Mutating an antibody Fv against transcription elongation factor 1 homolog

The target was transcription elongation factor 1 homolog from Protostomia, possibly a single domain of it: MGRRKSKRKPPPKKKLTEPLAEQFNCPFCSYNSSCEVKMDKRRNLAKITCRVCQEDFKTIIHYLSEPIDVYNDWIDMCEAKN

The starting binder was an antibody Fv: VH: QVQLQQSGPGLVKPSGTLSLTCAVSGASLTRLQQLSWVRQSPGRGLEWIGGIIVGVMTSYSPSLKSRVTMSVDQPKNQFSLHLTSVTAADTAVYYCARYYNETAYWGQGTLVTVSS VL: DIQLTQSPSSLSVSVGDRVTITCRASQAIGLALAWYQQKPGKAPKLLLYAASDLQSGVPSRFSGSGSGTDFTLTISSLQPEDFATYYCQHLSKKHFFGGGTKVEIK

Predicted structure:
């Protein structure tokens, strides 16, 4: 019997219609890709949370809202109160 | 490599204004970078003075808020500290720091003495 | 505002000892805690970010643990170059420090 063949599995294919999860850098703790947006378009609500410092922001969204819009609203809220 | 170089006078008269500048090389001072000032009295611990998150907010230590201002000069790639109405209690080594991308870089420190 | 309480304030230890330093936050801060080493006349050096994430170039004998309010820095076997003062720092909108822990030769 020859040498044992290495079984390299191909990377799991992502579904063509499934978007990549967007992760954003935290403005407060400087940790990379630590902020994730959860959108509930049925209830017109979103929440962005940093998994490191646990700072968060909740906002009302529309059917056209995207995760980047929630992140930018968060930054704009901070700038307006500055 | 990111480097922070401090400048400013090391001697300030009582009731005067302490002014320090931190020049950054190896990175541009862009949005979301955190720029802070920290001080340390002789033989004492580290005290956060305040900081700027570029394009987002400025925060100051409550104990110093009435006397402190900070600013960023993006064209010169520098940020600055101003502390007014100083007393002997403000004698300390002052450090600048930049936080970005899960790390921090610190200036070399400047001893500022408040003396008549 | 968050207050950080370090303990002990100082330690007398020998080379090879296991050193444990604690930092307690006045309210939950998630993982938003950094650890620094400072030697006399030098700027603080960042050791750990996000409670346990070791900075590049920091020896693996340094480790951190904890979340929420209780955090620990551990040096598994103290080396001669580890005699220094250690600080914890909250990293969020404000960057308050703990009071420091001086690690001295016995």
């Amino acid at each position: 019997m020859g040498r044992r063949k290495s079984k390299r599995k191909p990377p799991p294919k992502k579904k063509l219609t499934e978007p990549l999860a967007e992760q954003f850098n935290c403005p407060f703790c400087s940790y990379n890709s630590s902020c994730e947006v959860k959108m509930d378009k049925r209830r017109n609500l979103a929440k962005i949370t940093c998994r490191v410092c646990q700072e968060d922001f909740k906002t009302i969204i529309h059917y056209l809202s995207e995760p980047i819009d929630v992140y930018n609203d968060w930054i704009d809220m901070c700038e307006a109160k500055n | 490599q990111v480097q922070l170089q401090q400048s400013g006078p090391g001697l300030v008269k009582p009731s005067g204004t302490l002014s320090l500048t931190c020049a950054v090389s190896g990175a541009s001072l862009t949005r979301l970078q955190q720029l802070s000032w920290v001080r340390q009295s002789p033989g004492r611990g580290l005290e956060w003075i305040g900081g700027i998150i570029v394009g987002v907010m400025t925060s100051y230590s409550p104990s110093l808020k009435s006397r402190v201002t900070m600013s960023v000069d993006q064209p010169k790639n520098q940020f600055s500290l101003h502390l007014t109405s100083v007393t002997a209690a403000d004698t300390a080594v002052y450090y600048c720091a930049r936080y970005y991308n899960e790390t921090a870089y610190w200036g070399q420190g400047t001893l500022v003495t408040v003396s008549s | 505002d968050i207050q950080l309480t370090q303990s002990p304030s100082s330690l007398s230890v020998s080379v090879g000892d296991r050193v444990t330093i604690t930092c307690r936050a006045s309210q939950a801060i998630g993982l938003a805690l950094a650890w620094y080493q400072q030697k006399p006349g030098k700027a603080p050096k960042l050791l750990l970010y996000a409670a346990s994430d070791l900075q590049s170039g920091v020896p693996s004998r340094f480790s951190g643990s904890g979340s929420g309010t209780d955090f620990t820095l551990t040096i598994s076997s103290l080396q001669p170059e580890d005699f220094a003062t250690y600080y914890c720092q909250h990293l969020s909108k404000k960057h308050f420090f703990g009071g420091g822990t001086k690690v001295e030769i016995k």

Binder residues carry H: or L: for the heavy or light chain and are numbered sequentially along each; unprefixed residues are the target's. Every structure here was computed, and every binding outcome was inferred from those models rather than measured.

The site comprised a loop from Pro27 to Asn32, a second loop around Val52, and a helical face bearing Tyr71, Ile75, Cys78 and Glu79, with Asn82 just beyond. The heavy chain covered the helix, the light chain met the Val52 loop, and both reached the first loop.

1. Versus the starting design, H:Y100E with H:N101S was predicted to bind better. In CDR-H3, H:Ser101 exchanged the asparagine's hydrogen bond to Asn32 for a main-chain bond with Ser30, while position H:100 only grazed Ser30 before and after. H:Leu32 also settled against Ile75. Neither mutation could be credited separately, and both were carried forward.

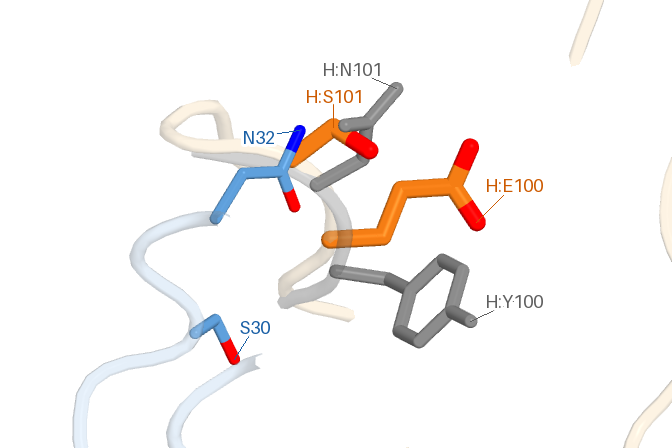
H:Y100E and H:N101S are shown with old side chains in gray, new ones in orange, and target Ser30 and Asn32 in blue. The close-ups each come from a single predicted structure, whose polar contacts are dashed; a bond that most other predictions lack is treated as absent in the text.

2. With H:L32W in CDR-H1, the binder was expected to bind much less strongly than the best design so far. Leucine had rested against Tyr71 and Ile75; tryptophan kept Ile75 but traded Tyr71 for Pro27. Nearby, H:Gln34 lost its hydrogen bonds to Pro27 and Ser30, suggesting that the bulky indole disturbed its neighbours.

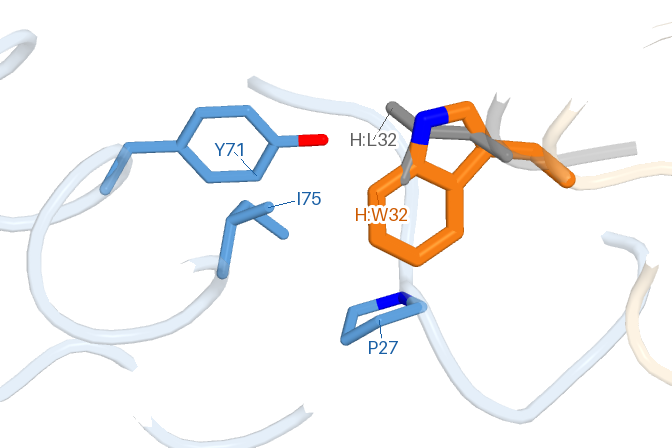
H:L32W is shown with target Pro27, Tyr71 and Ile75.

3. For L:G30W with L:Y49V, the prediction against the best design so far was far worse. Framework residue L:Tyr49 had lain against Tyr31 and hydrogen-bonded to the Cys29 backbone; valine kept only the packing. The CDR-L1 tryptophan reached Gln54. Losing the hydroxyl, the flexible glycine, or both could have been responsible.

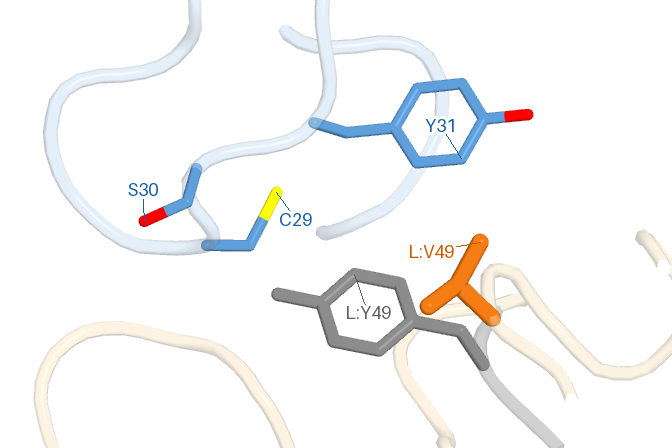
L:Y49V is shown with target Cys29, Ser30 and Tyr31.

4. Carrying H:E102G and L:K93P, the Fv was predicted to be a weaker binder than the best design so far. Glycine preserved the main-chain bond with Ser30 but gave up the glutamate's contacts with Tyr31 and Asn32. In CDR-L3, proline still met Phe28 but could not replace the lysine's salt bridge to Glu55. Either loss might have mattered.

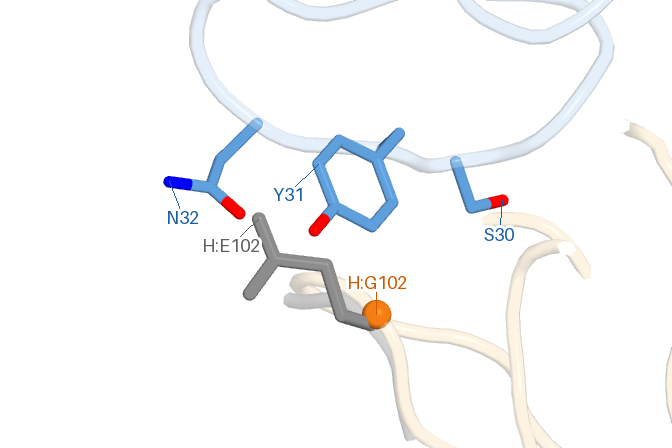
H:E102G is shown with target Ser30, Tyr31 and Asn32.

5. Versus the best design so far, H:Q34F with L:H95W was modelled as binding far worse. The CDR-H1 glutamine had hydrogen-bonded to Ser30 and the backbone of Pro27 and Phe28. Phenylalanine lay along that loop with no polar group to offer, while the CDR-L3 tryptophan, like the histidine, only brushed Phe28. The added rings may together have crowded a polar patch.

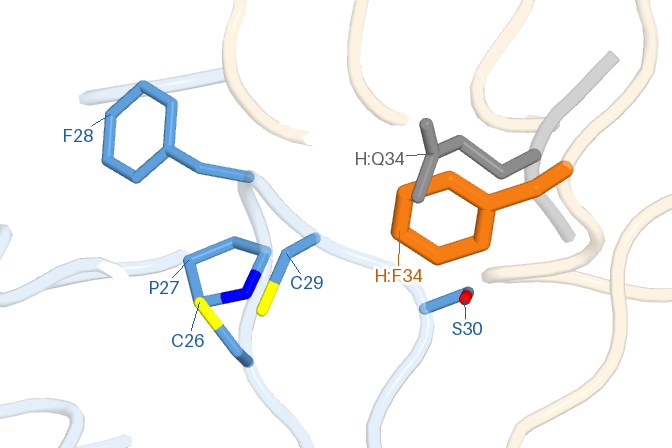
H:Q34F is shown with the target stretch from Cys26 to Ser30.

6. Once given H:R31Y and L:G30F, the binder was expected to hold the target much less strongly than the best design so far. In CDR-H1, H:Arg31 had formed a salt bridge with Glu79, whereas the neutral tyrosine merely skimmed Ile75. L:Phe30 gained Gln54, and H:Glu102 lost its main-chain bond with Ser30. The missing charge pair was a plausible cost, though inseparable from the glycine replacement.

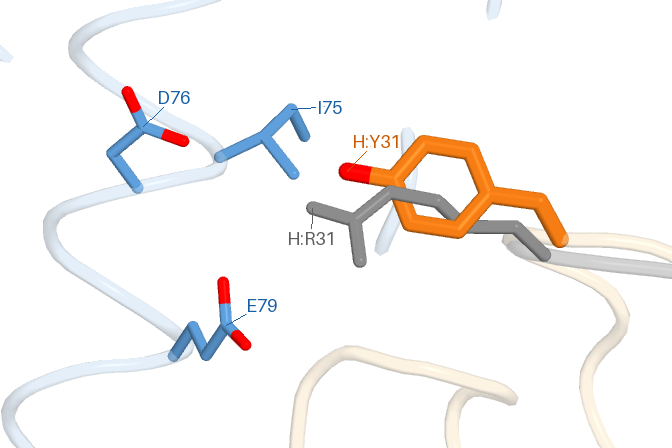
H:R31Y is shown with target Ile75, Asp76 and Glu79.

7. For H:L32F with L:Y49F, the computed result was far worse than the best design so far. H:Phe32 held Ile75 but lost Tyr71, as tryptophan had. L:Phe49 stayed against Tyr31 but, lacking the hydroxyl, made no bond to Cys29. Both mutations preserved hydrophobic character, yet each removed a specific contact.

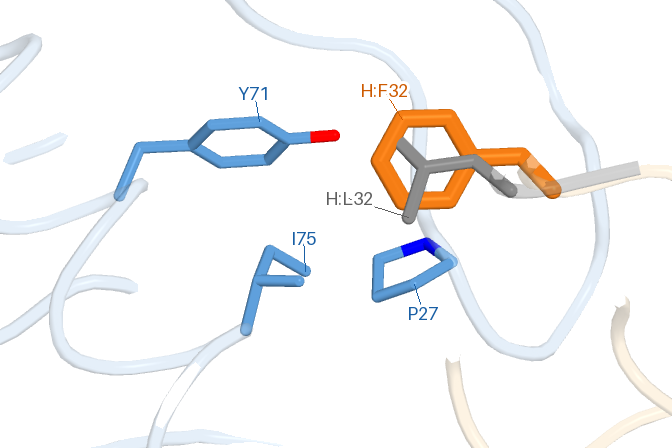
H:L32F is shown with target Pro27, Tyr71 and Ile75.

8. Carrying H:Y99R and L:Y49L, the Fv was modelled as a weaker binder than the best design so far. Position H:99 in CDR-H3 stayed at the fringe of Ser30. L:Leu49 kept Tyr31 and lost the Cys29 bond, and H:Glu102 lost its bond with Ser30. Every replacement of L:Tyr49 thus pointed to the hydroxyl, although none was made alone.

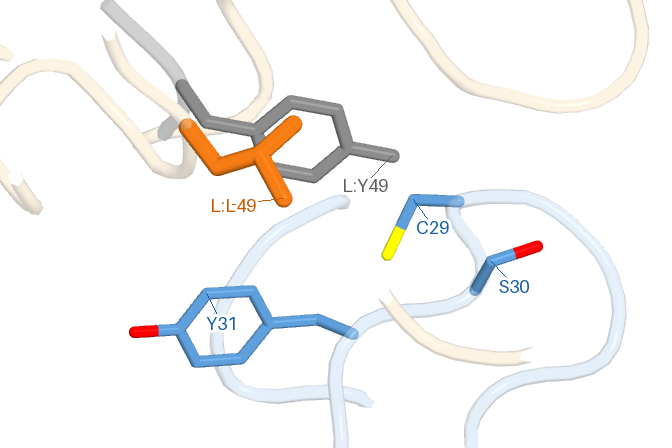
L:Y49L is shown with target Cys29, Ser30 and Tyr31.

9. Versus the best design so far, H:S101N with L:H95R was predicted to bind better. Where histidine had scarcely reached Phe28, arginine hydrogen-bonded to Ser30 and the backbone of Phe28 and Cys29, as suits a long side chain rich in donors. That may have outweighed the bonds to Ser30 lost by H:Gln34 and position H:101, though the return to asparagine could also have contributed. Both mutations were kept.

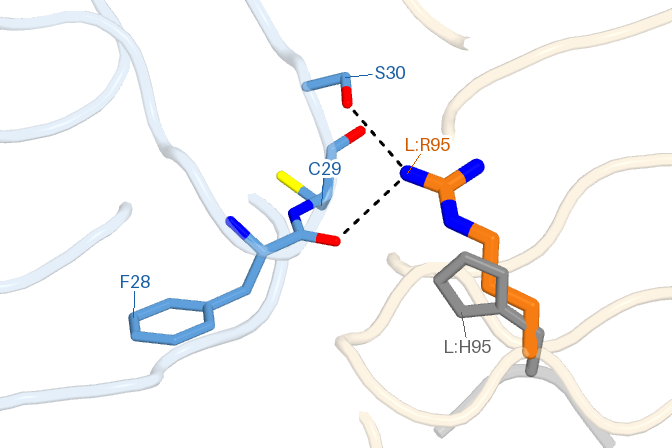
L:H95R is shown with target Phe28, Cys29 and Ser30.

10. With H:L32M and H:I53V, the binder was expected to bind less strongly than the best design so far. Methionine kept Ile75 but exchanged Tyr71 for Pro27. In CDR-H2, isoleucine had covered Pro27 and Phe28, while valine, a carbon shorter, hardly reached Pro27. These hydrophobic contacts seemed to depend on exact shape.

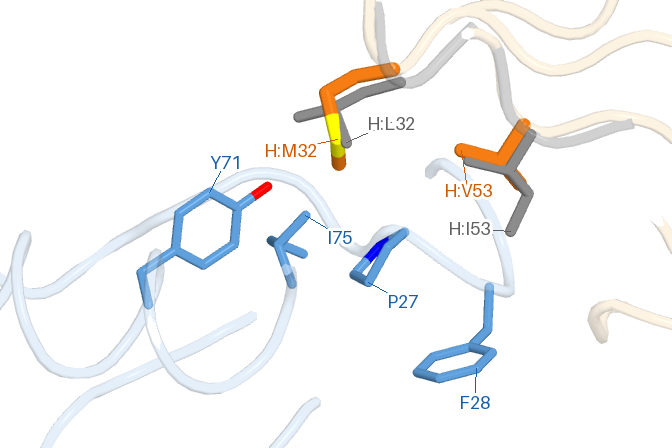
H:L32M and H:I53V are shown with target Pro27, Phe28, Tyr71 and Ile75.

11. For H:V56I with H:N101K, the prediction fell far below the best design so far. The CDR-H2 valine had spanned Ile75, Cys78 and Glu79; isoleucine lost Ile75 while its backbone bonded to Asn82. H:Lys101 gained backbone bonds to Ser30 and leaned on Asn32. However, H:Leu32 left Tyr71 and H:Ile53 left Pro27, so the new bonds may have come at the expense of packing.

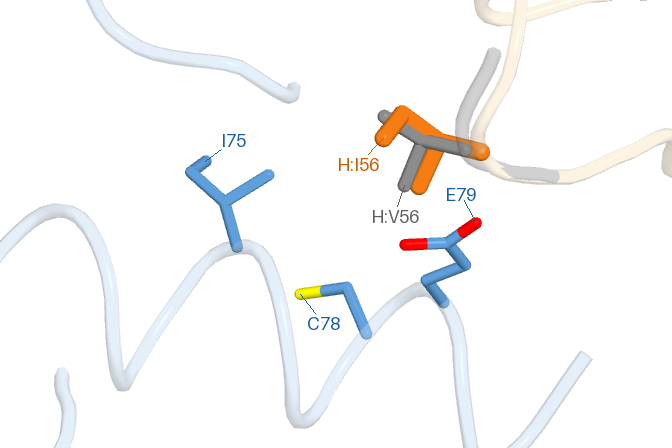
H:V56I is shown with target Ile75, Cys78 and Glu79.

12. Carrying L:L31P and L:S92K, the Fv was predicted to be a far weaker binder than the best design so far. L:Leu31 in CDR-L1 had met Val52 through both packing and a main-chain hydrogen bond, and L:Ser92 in CDR-L3 had lightly touched Phe28. The mutant could not be placed reliably on the target. Proline lacks an amide hydrogen and restricts the backbone, but blaming it would be conjecture.

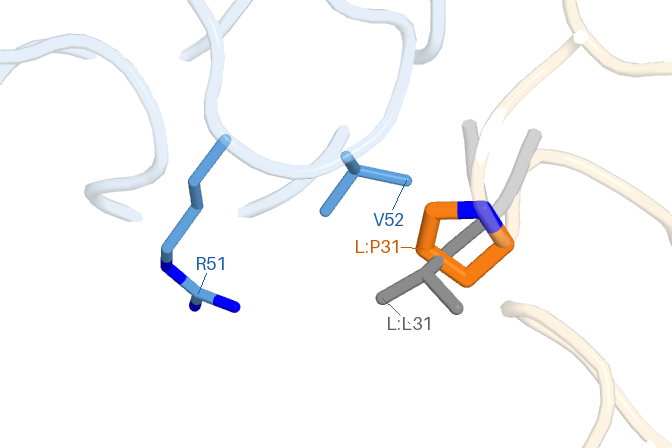
L:L31P is shown with target Arg51 and Val52.

13. Versus the best design so far, L:S92F alone was computed to bind far worse. Again no trustworthy binding geometry emerged, leaving no new contacts to interpret. Since serine had made so little contact, its small size may have been what mattered, which would also fit the lysine in the previous step.

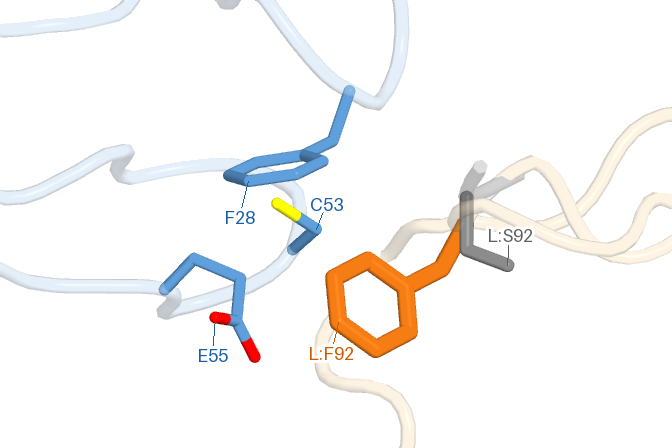
L:S92F is shown with target Phe28, Cys53 and Glu55.

14. Given H:V56T and L:G30Q, the binder was expected to bind much less strongly than the best design so far. Threonine resembles valine in shape but is more polar, and it retained Glu79 while losing the hydrophobic Ile75 and Cys78. L:Gln30 reached Gln54, as the aromatic replacements had. Either mutation could have carried the penalty.

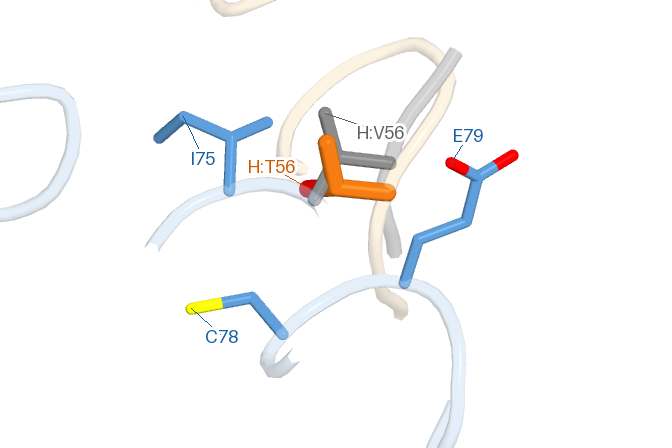
H:V56T is shown with target Ile75, Cys78 and Glu79.

15. For L:L91F in CDR-L3, the modelled outcome was far worse than the best design so far. The ring kept leucine's contact with Cys29 and added Val52. Across the interface, though, H:Leu32 lost Tyr71, H:Ile53 lost Pro27, and H:Gln34 rearranged its backbone bonds. The extra bulk probably shifted how the heavy chain sat.

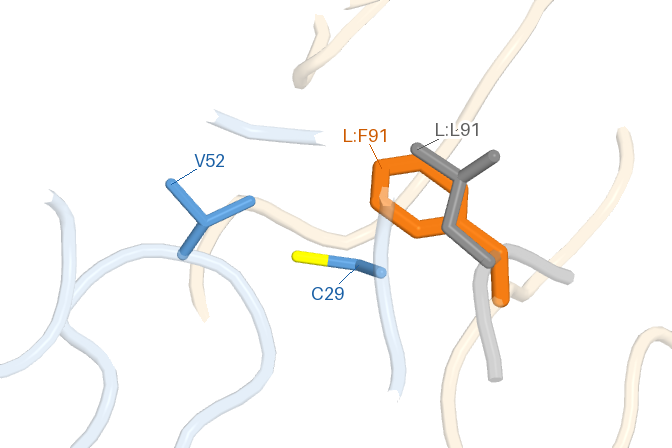
L:L91F is shown with target Cys29 and Val52.

16. Carrying H:L35V in CDR-H1, the Fv was predicted to be a stronger binder than the best design so far. Neither leucine nor valine made persistent contact with the target, so the contacts did not explain the gain. An indirect effect on the loop's support was possible. The mutation was kept.

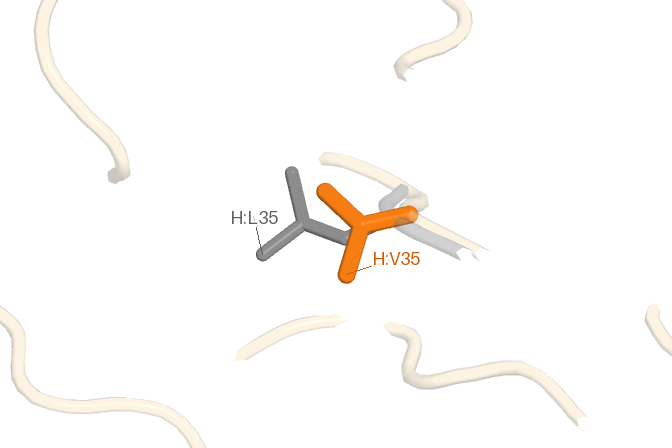
H:L35V is shown with no target residue near enough to draw.

17. Versus the best design so far, H:Q34Y was predicted to bind about equally well. Tyrosine gave up the glutamine's bonds to the Pro27 and Phe28 backbone and only grazed the loop, while H:Leu32 gained Pro27 and L:Arg95 gained packing against Cys29. Those bonds therefore seemed dispensable here, perhaps because L:Arg95 now held the same loop. The mutation was not carried forward.

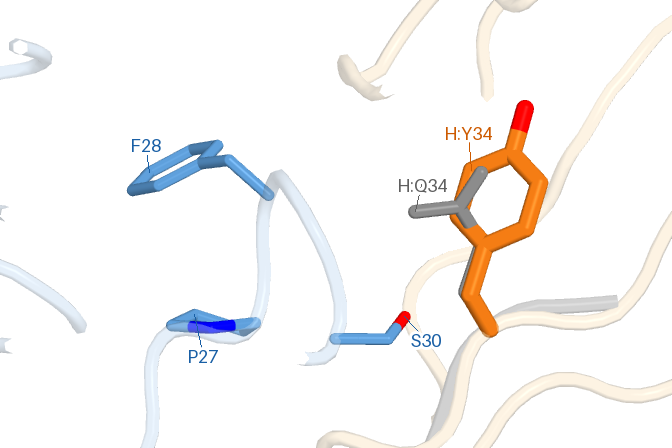
H:Q34Y is shown with target Pro27, Phe28 and Ser30.

The best design overall came from step 16 and was predicted to bind far better than the start. It carried H:L35V, H:Y100E and L:H95R, with position H:101 back at asparagine.

Its sequence was: VH: QVQLQQSGPGLVKPSGTLSLTCAVSGASLTRLQQVSWVRQSPGRGLEWIGGIIVGVMTSYSPSLKSRVTMSVDQPKNQFSLHLTSVTAADTAVYYCARYENETAYWGQGTLVTVSS VL: DIQLTQSPSSLSVSVGDRVTITCRASQAIGLALAWYQQKPGKAPKLLLYAASDLQSGVPSRFSGSGSGTDFTLTISSLQPEDFATYYCQHLSKKRFFGGGTKVEIK

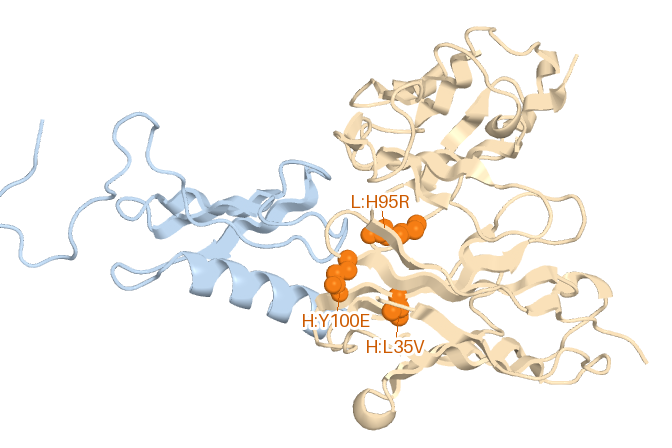
The whole final complex is shown with the target in pale blue, the binder in pale orange, and side chains differing from the start as orange spheres.

On this target's helix and the adjoining Pro27 and Phe28, the predictions favored closely fitted aliphatic side chains: H:Leu32 against Tyr71 and Ile75, H:Ile53 against Pro27 and Phe28, and H:Val56 across Ile75, Cys78 and Glu79. A positive charge at H:Arg31 complemented Glu79. Along the first loop they favored hydrogen-bonding side chains long enough to reach its backbone, namely L:Arg95 at Phe28, L:Tyr49 at Cys29 and H:Glu102 at Asn32. At Val52, the favored designs kept the main-chain bonds from L:Leu31 and L:Ala32.

The clearest thing to avoid was aromatic bulk at H:32, L:91 and L:92, where single mutations sharply lowered predicted binding. Replacing L:Gly30, removing the L:Tyr49 hydroxyl and altering H:Val56 were also disfavored, though only ever in paired mutations. Position H:34 tolerated tyrosine in the final background, and away from direct contact the predictions preferred valine to leucine at H:35.